Engineer: What is the target, and where does the binder sit?

Analyst: It is a type 11 methyltransferase from Caulobacter, possibly one domain of it. The site spans helices and loops, mixing hydrophobic and polar residues. All structures and binding changes here are computational predictions, not observations.

Engineer: The target sequence is: MTLANIEAPVDPAAARRLILALDAAPMPIDDPALDAALGLRIAEVEGRLNTLALLDRYGVQRFDQGDLSYAVVRSFYRAIGPELRRRPAPRLLDLGSGYGRFGFYGALRHDLMVHGLELVAERAAEAARAAEALGLMGLSFETGDMLAVAWRPAEVYCMMNSVLPDLLPPVLARLEAEARERRIVVASVSTSNRAFAAAGWLREIPTTVEGPAARELRLWEST

The starting 84-residue minibinder is: SKIAYLRYQFKKQVYKLTWDVLVDKIKKKIDGEFDEEEDKKEIEEFKKRMENALKYFKEKGLSDESVKEYKKLIDKLVEGVKKN

This is the structural model for those sequences.
Amino acid sequence: MTLANIEAPVDPAAARRLILALDAAPMPIDDPALDAALGLRIAEVEGRLNTLALLDRYGVQRFDQGDLSYAVVRSFYRAIGPELRRRPAPRLLDLGSGYGRFGFYGALRHDLMVHGLELVAERAAEAARAAEALGLMGLSFETGDMLAVAWRPAEVYCMMNSVLPDLLPPVLARLEAEARERRIVVASVSTSNRAFAAAGWLREIPTTVEGPAARELRLWEST
Amino acid sequence: SKIAYLRYQFKKQVYKLTWDVLVDKIKKKIDGEFDEEEDKKEIEEFKKRMENALKYFKEKGLSDESVKEYKKLIDKLVEGVKKN
């Protein structure tokens, strides 16, 4: 039996076809099945991590939420589509990328340039391994603390359940510094939306996408 | 492996309940809306639910070492909310 062999090479064409099909129709996304099709071994890698040690090392304010569902990722790309189409070859920076579901979707469905910045080295390494195995030249990952490392320049910044509220002011300060260099778009969800709404150098971009993610998702542009 | 899978599945429940319950209590404290009686009761209910879930995962084969780790994790998350 070789069909479900764990060591079998990933099939990039099949992964792309699957994402295209899921994006085209309103059907449930089986997140573990899509992870497997991408060659992402999330359960295995995450299950080996010592979560208590990570919490002790990085504190509760950097306590990582699990992975975004692909349904949320799909809704995000539908919401930001007009902004992406207004820009030639936009670069996206995913702040707190985890295993990279956001970037894999963007690279495979939309041929986007996405860079992920992830605090936990094992997560970034697994995402990078899978991206390389799929031959995704526009998708890359880096281990680092978003409050400490230099950011790659980007036109779109994604802040998807990455930090708790005490860390938002310094993140906003770094985003503001990027906005002085170029006009940027920021995407935020849920608990971070209040802080972004309070930033005087950002203006909300209206979206027309419906669904649960659209209700929680906000887009902002620099002034 | 089966142990890594069980650890991951339990972690997902911790993450979801932390977001649904504990982050809400942190927000209430920041906003001055934290109720010392009702919100502390809900935090203790969270702790109990996670400990019961952990017991279930132990029955499914989660290692004793993992159970010990996760009991400490739950305690630290609850303590972190109370200190904020």

The first trial is E69L. In the binder's third helix, Glu69 touches target Asn50 and hydrogen-bonds to the Thr51 backbone. What happens?

Analyst: Predicted binding is much weaker, with no reliable placement of the binder. Leucine's side chain cannot hydrogen-bond, which may explain it. The starting design remains the current lead.

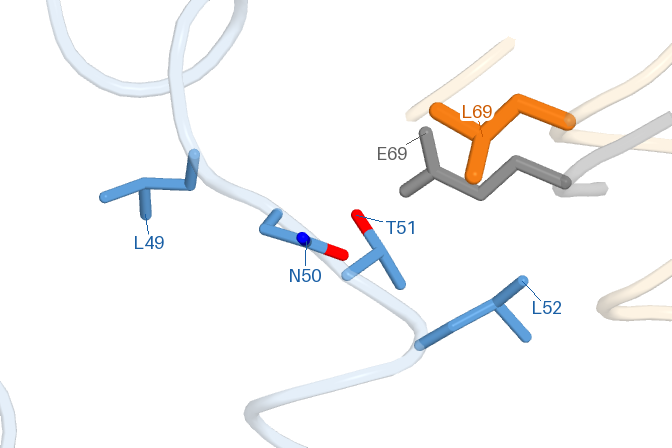
E69L beside target Leu49, Asn50, Thr51 and Leu52, with the old side chain gray, the new orange and the target blue. Throughout, dashed lines are the polar contacts of just the one model drawn; the text counts only contacts that most of the models share.

Engineer: What about R7Y with Y70Q? First-helix Arg7 hydrogen-bonds to the target backbone at Gly47 and Leu49, while binder Tyr70 grazes target Thr51.

Analyst: The pair is predicted to destabilize the complex greatly, leaving its arrangement uncertain. Tyrosine probably cannot reproduce arginine's bonds, but either mutation could be responsible.

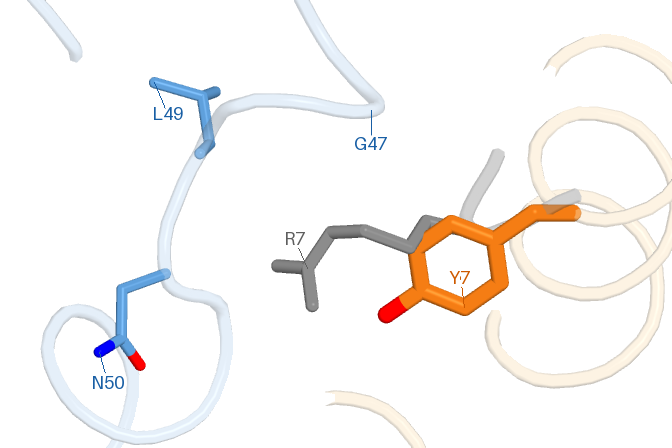
R7Y overlaid on the earlier pose, near target Gly47, Leu49 and Asn50.

Engineer: And A4L with L73M? First-helix Ala4 touches target Gly47, and third-helix Leu73 touches target Thr51 and Leu55.

Analyst: This is a far better predicted binder and becomes the current lead. Leu4 reaches target Glu44 and Arg48 as well as Gly47, plausibly burying more surface. Met73 keeps only Thr51, and binder Leu22 gains target Val60 and Leu164. This trial alone cannot divide the credit.

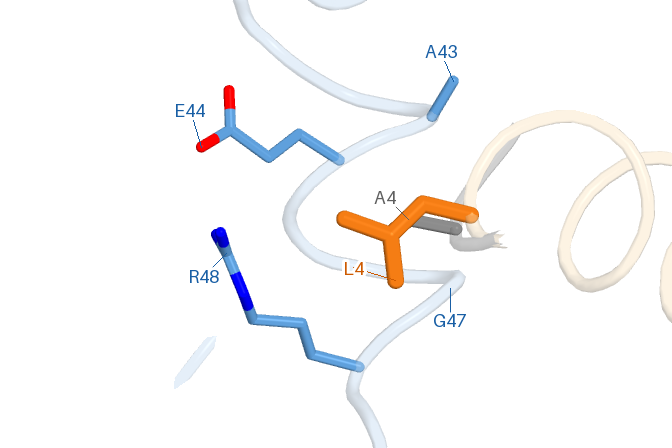
A4L among target Ala43, Glu44, Gly47 and Arg48.

Engineer: M73L restores leucine where methionine rests against target Thr51. How does it compare?

Analyst: Predicted binding is reduced, so Met73 stays. Leucine regains target Leu55, but binder Leu22 loses Val60 and Leu164. Flexible methionine may let the binder settle better onto that hydrophobic patch.

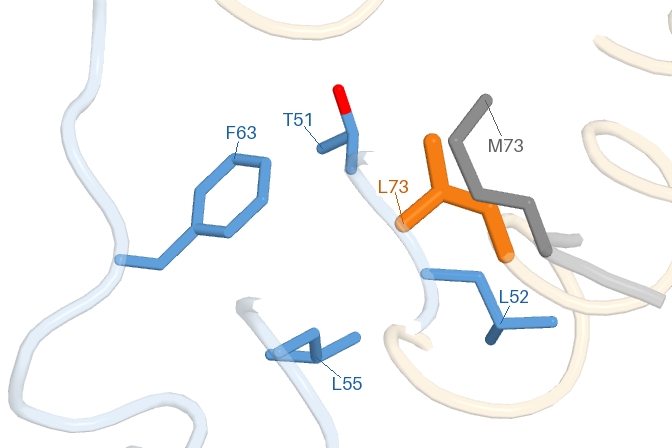
M73L with target Thr51, Leu52, Leu55 and Phe63.

Engineer: Third-helix Lys76 lies against target Leu52 and Leu55 and forms a salt bridge with Asp56. What does K76L do?

Analyst: It is expected to reduce affinity. Leucine retains only Leu55. Lysine seems to suit both surfaces, offering a hydrocarbon stem to the leucines and a charge to the aspartate.

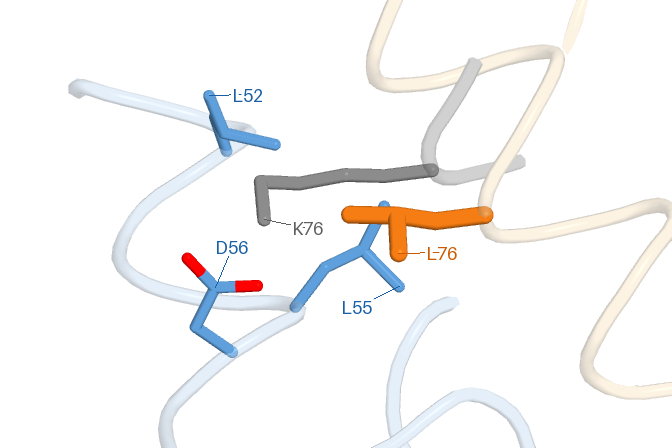
K76L beside target Leu52, Leu55 and Asp56.

Engineer: And K11L? First-helix Lys11 hydrogen-bonds to target Thr51 and the backbone of Glu46 and Leu49.

Analyst: Predicted binding is far weaker, and no dependable pose emerges. Lysine's amino group probably anchors this cluster of oxygen atoms, which leucine cannot do.

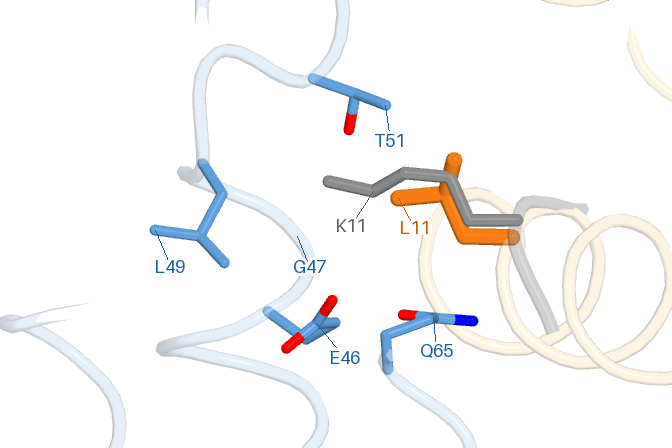
K11L overlaid on the earlier pose, near target Glu46, Leu49 and Thr51.

Engineer: S1L and K12Y change the binder's N-terminus and first helix, where neither original residue holds a steady target contact. What follows?

Analyst: The variant is a much poorer predicted binder, without a convincing placement. The contacts do not explain why.

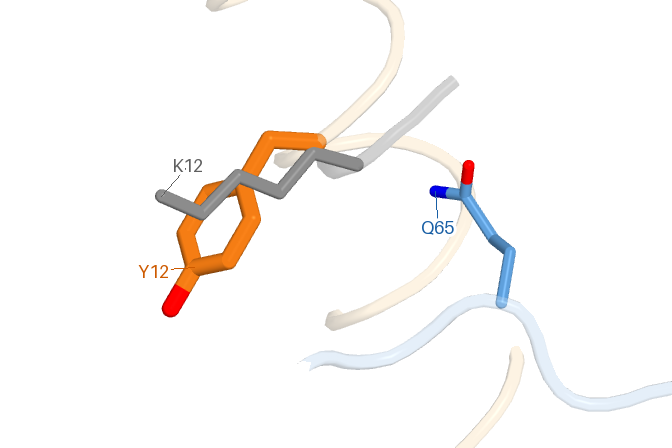
K12Y overlaid on the earlier pose, near target Gln65.

Engineer: How about S1H with Y15L? Ser1 has no steady partner, and first-helix Tyr15 leans on target Phe63.

Analyst: Predicted binding is essentially unchanged, and neither mutation is kept. His1 has no steady partner either, Leu15 only brushes target Phe63 and Asp64, and binder Trp19 gains Asp64. The ring at position 15 appears dispensable in this setting.

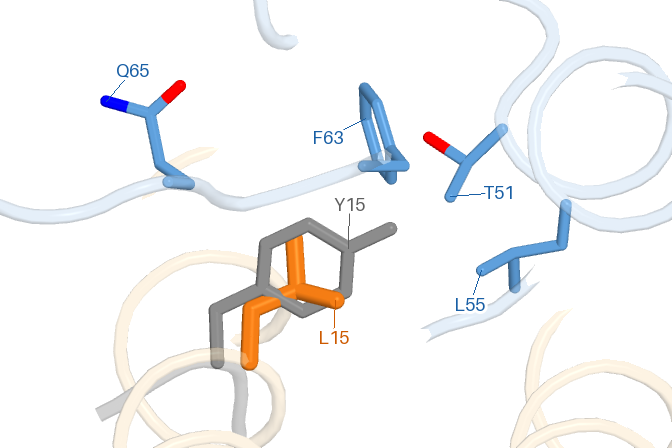
Y15L with target Thr51, Leu55, Phe63 and Gln65.

Engineer: And K2Q with E69K? First-helix Lys2 lacks a lasting contact, while Glu69 now touches target Leu52.

Analyst: Together they are expected to reduce affinity sharply, and the pose is unresolved. The charge reversal may be responsible, given the result for E69L, but it is not isolated.

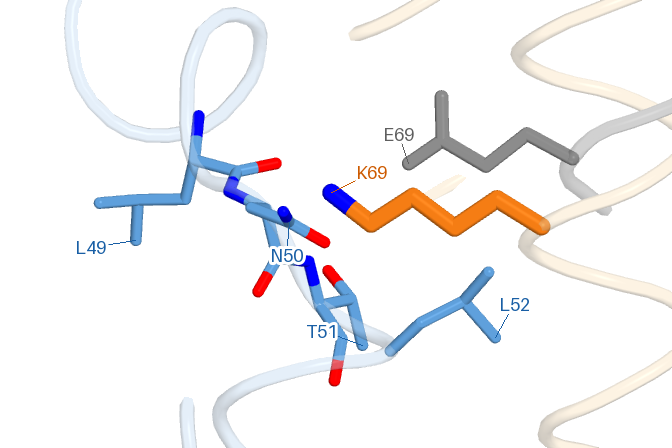
E69K overlaid on the earlier pose, near target Asn50, Thr51 and Leu52.

Engineer: Third-helix Leu77 contacts target Leu55. What does L77I change?

Analyst: Predicted binding is stronger, making this the current lead. Ile77 keeps Leu55 and adds target Val60 and Phe63. Branching nearer the backbone apparently fits this hydrophobic patch better at the same size.

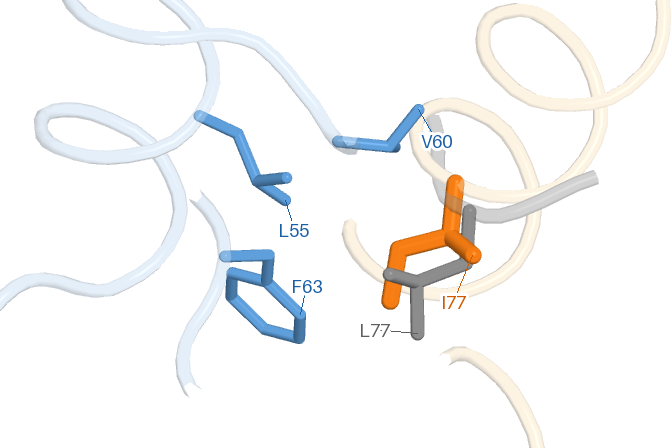
L77I among target Leu55, Val60 and Phe63.

Engineer: What about I3E with K11L? First-helix Ile3 has no consistent contact, and Lys11 still bonds to target Glu46, Leu49 and Thr51.

Analyst: Predicted binding is greatly reduced, with no trustworthy pose. Losing lysine's bonds is probably enough, as K11L alone suggests, so the effect of I3E is unknown.

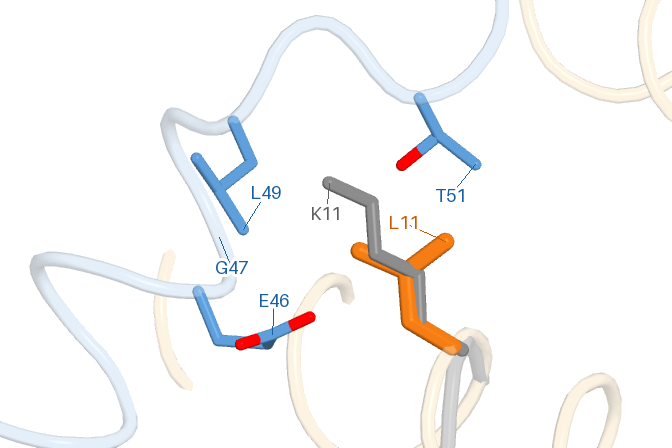
K11L overlaid on the earlier pose, beside target Glu46, Gly47, Leu49 and Thr51.

Engineer: First-helix Trp19 lies against target loop residues Gln65, Asn161, Val163 and Leu164. How does W19L fare?

Analyst: It is predicted to destabilize the complex severely. Leu19 holds no steady contact, probably because it is too small to span the loops as the broad indole ring does.

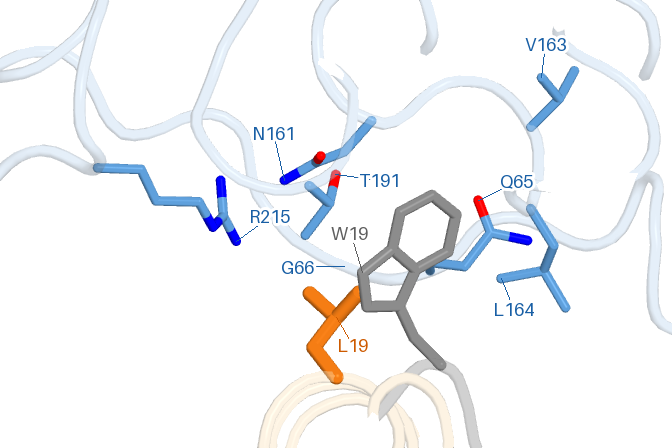
W19L with target Gln65, Asn161, Val163 and Leu164.

Engineer: And L4P, where the binder's leucine covers target Glu44, Gly47 and Arg48?

Analyst: That gives a far poorer predicted binder. Proline keeps Gly47 and Arg48 but loses Glu44. Its shorter reach may matter, and it may distort the start of the helix.

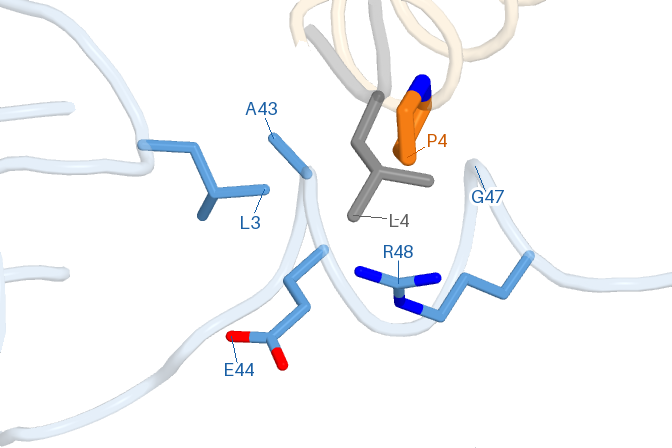
L4P near target Ala43, Glu44, Gly47 and Arg48.

Engineer: First-helix Asp31 forms a salt bridge with target Arg194. What happens with D31K?

Analyst: Predicted binding is much weaker, and the binder cannot be placed reliably. Lysine likely turns an attraction into a repulsion between positive charges.

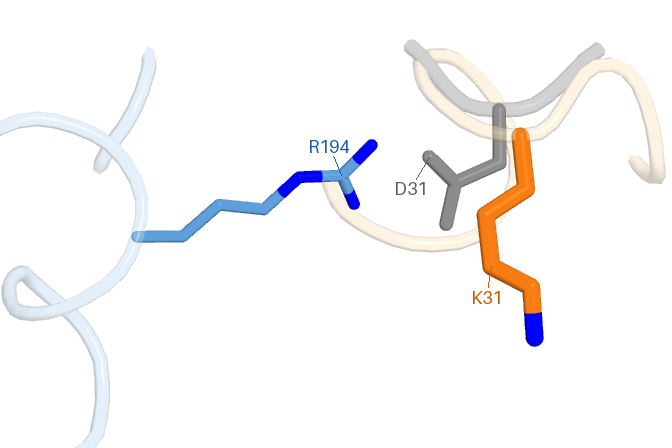
D31K overlaid on the earlier pose, beside target Arg194.

Engineer: What of L4Q with E69T? Leu4 meets target Glu44, Gly47 and Arg48, while Glu69 now only skims target Leu52.

Analyst: The pair is expected to reduce affinity greatly, with the pose left in doubt. Polar glutamine may pack less well than leucine, and threonine is less suited to a helix, but their effects cannot be separated.

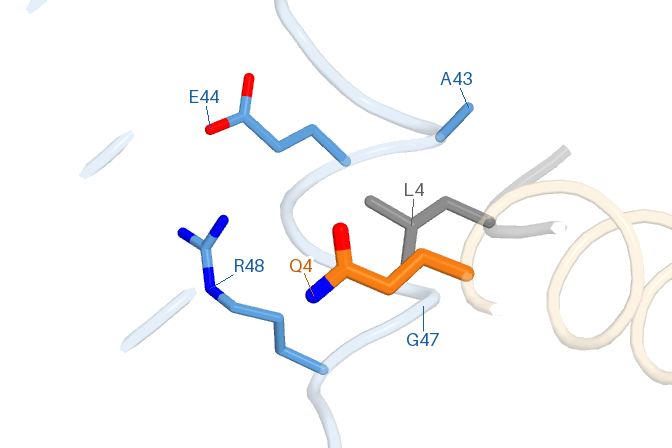
L4Q among target Ala43, Glu44, Gly47 and Arg48.

Engineer: First-helix Tyr8 rests on target Ile42, Ala43 and Glu46. And Y8M?

Analyst: Predicted binding is far weaker, without a well-defined pose. Slender methionine probably cannot replace a flat ring against this target helix.

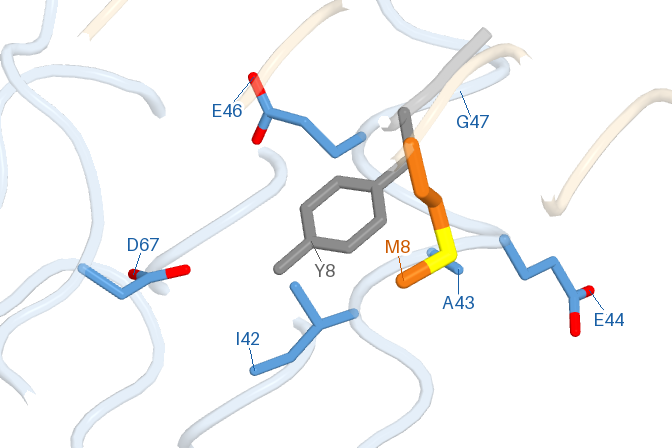
Y8M overlaid on the earlier pose, near target Ile42, Ala43 and Glu46.

Engineer: Which design is best overall?

Analyst: The one carrying A4L, L73M and L77I, a far better predicted binder than the start, with a confidently modelled interface. Its sequence is: SKILYLRYQFKKQVYKLTWDVLVDKIKKKIDGEFDEEEDKKEIEEFKKRMENALKYFKEKGLSDESVKEYKKMIDKIVEGVKKN

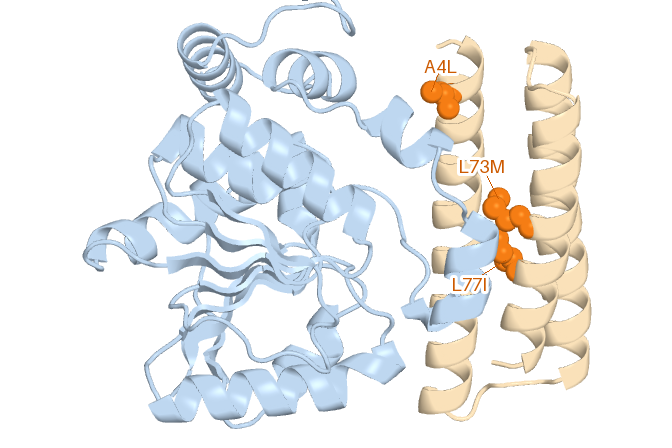
The final complex, with the target pale blue, the binder pale orange and the A4L, L73M and L77I side chains as orange spheres.

Engineer: What does this target want from a binder?

Analyst: Along the binder's first helix, the predictions favor leucine at 4 and tyrosine at 8 against the target helix, and tryptophan at 19 across the loops. They also favor polar anchors: Lys11, and probably Arg7, bonding to the target backbone, and Asp31 facing target Arg194.

On the third helix, they favor methionine at 73, isoleucine at 77 against target Leu55, Val60 and Phe63, and lysine at 76 beside target Asp56. Binder Glu69 is worth keeping, although its final contacts do not explain why, while position 15 appears more tolerant.

They argue against replacing polar anchors with leucine, reversing the charge at 31, removing the rings at 8 or 19, or putting proline at 4.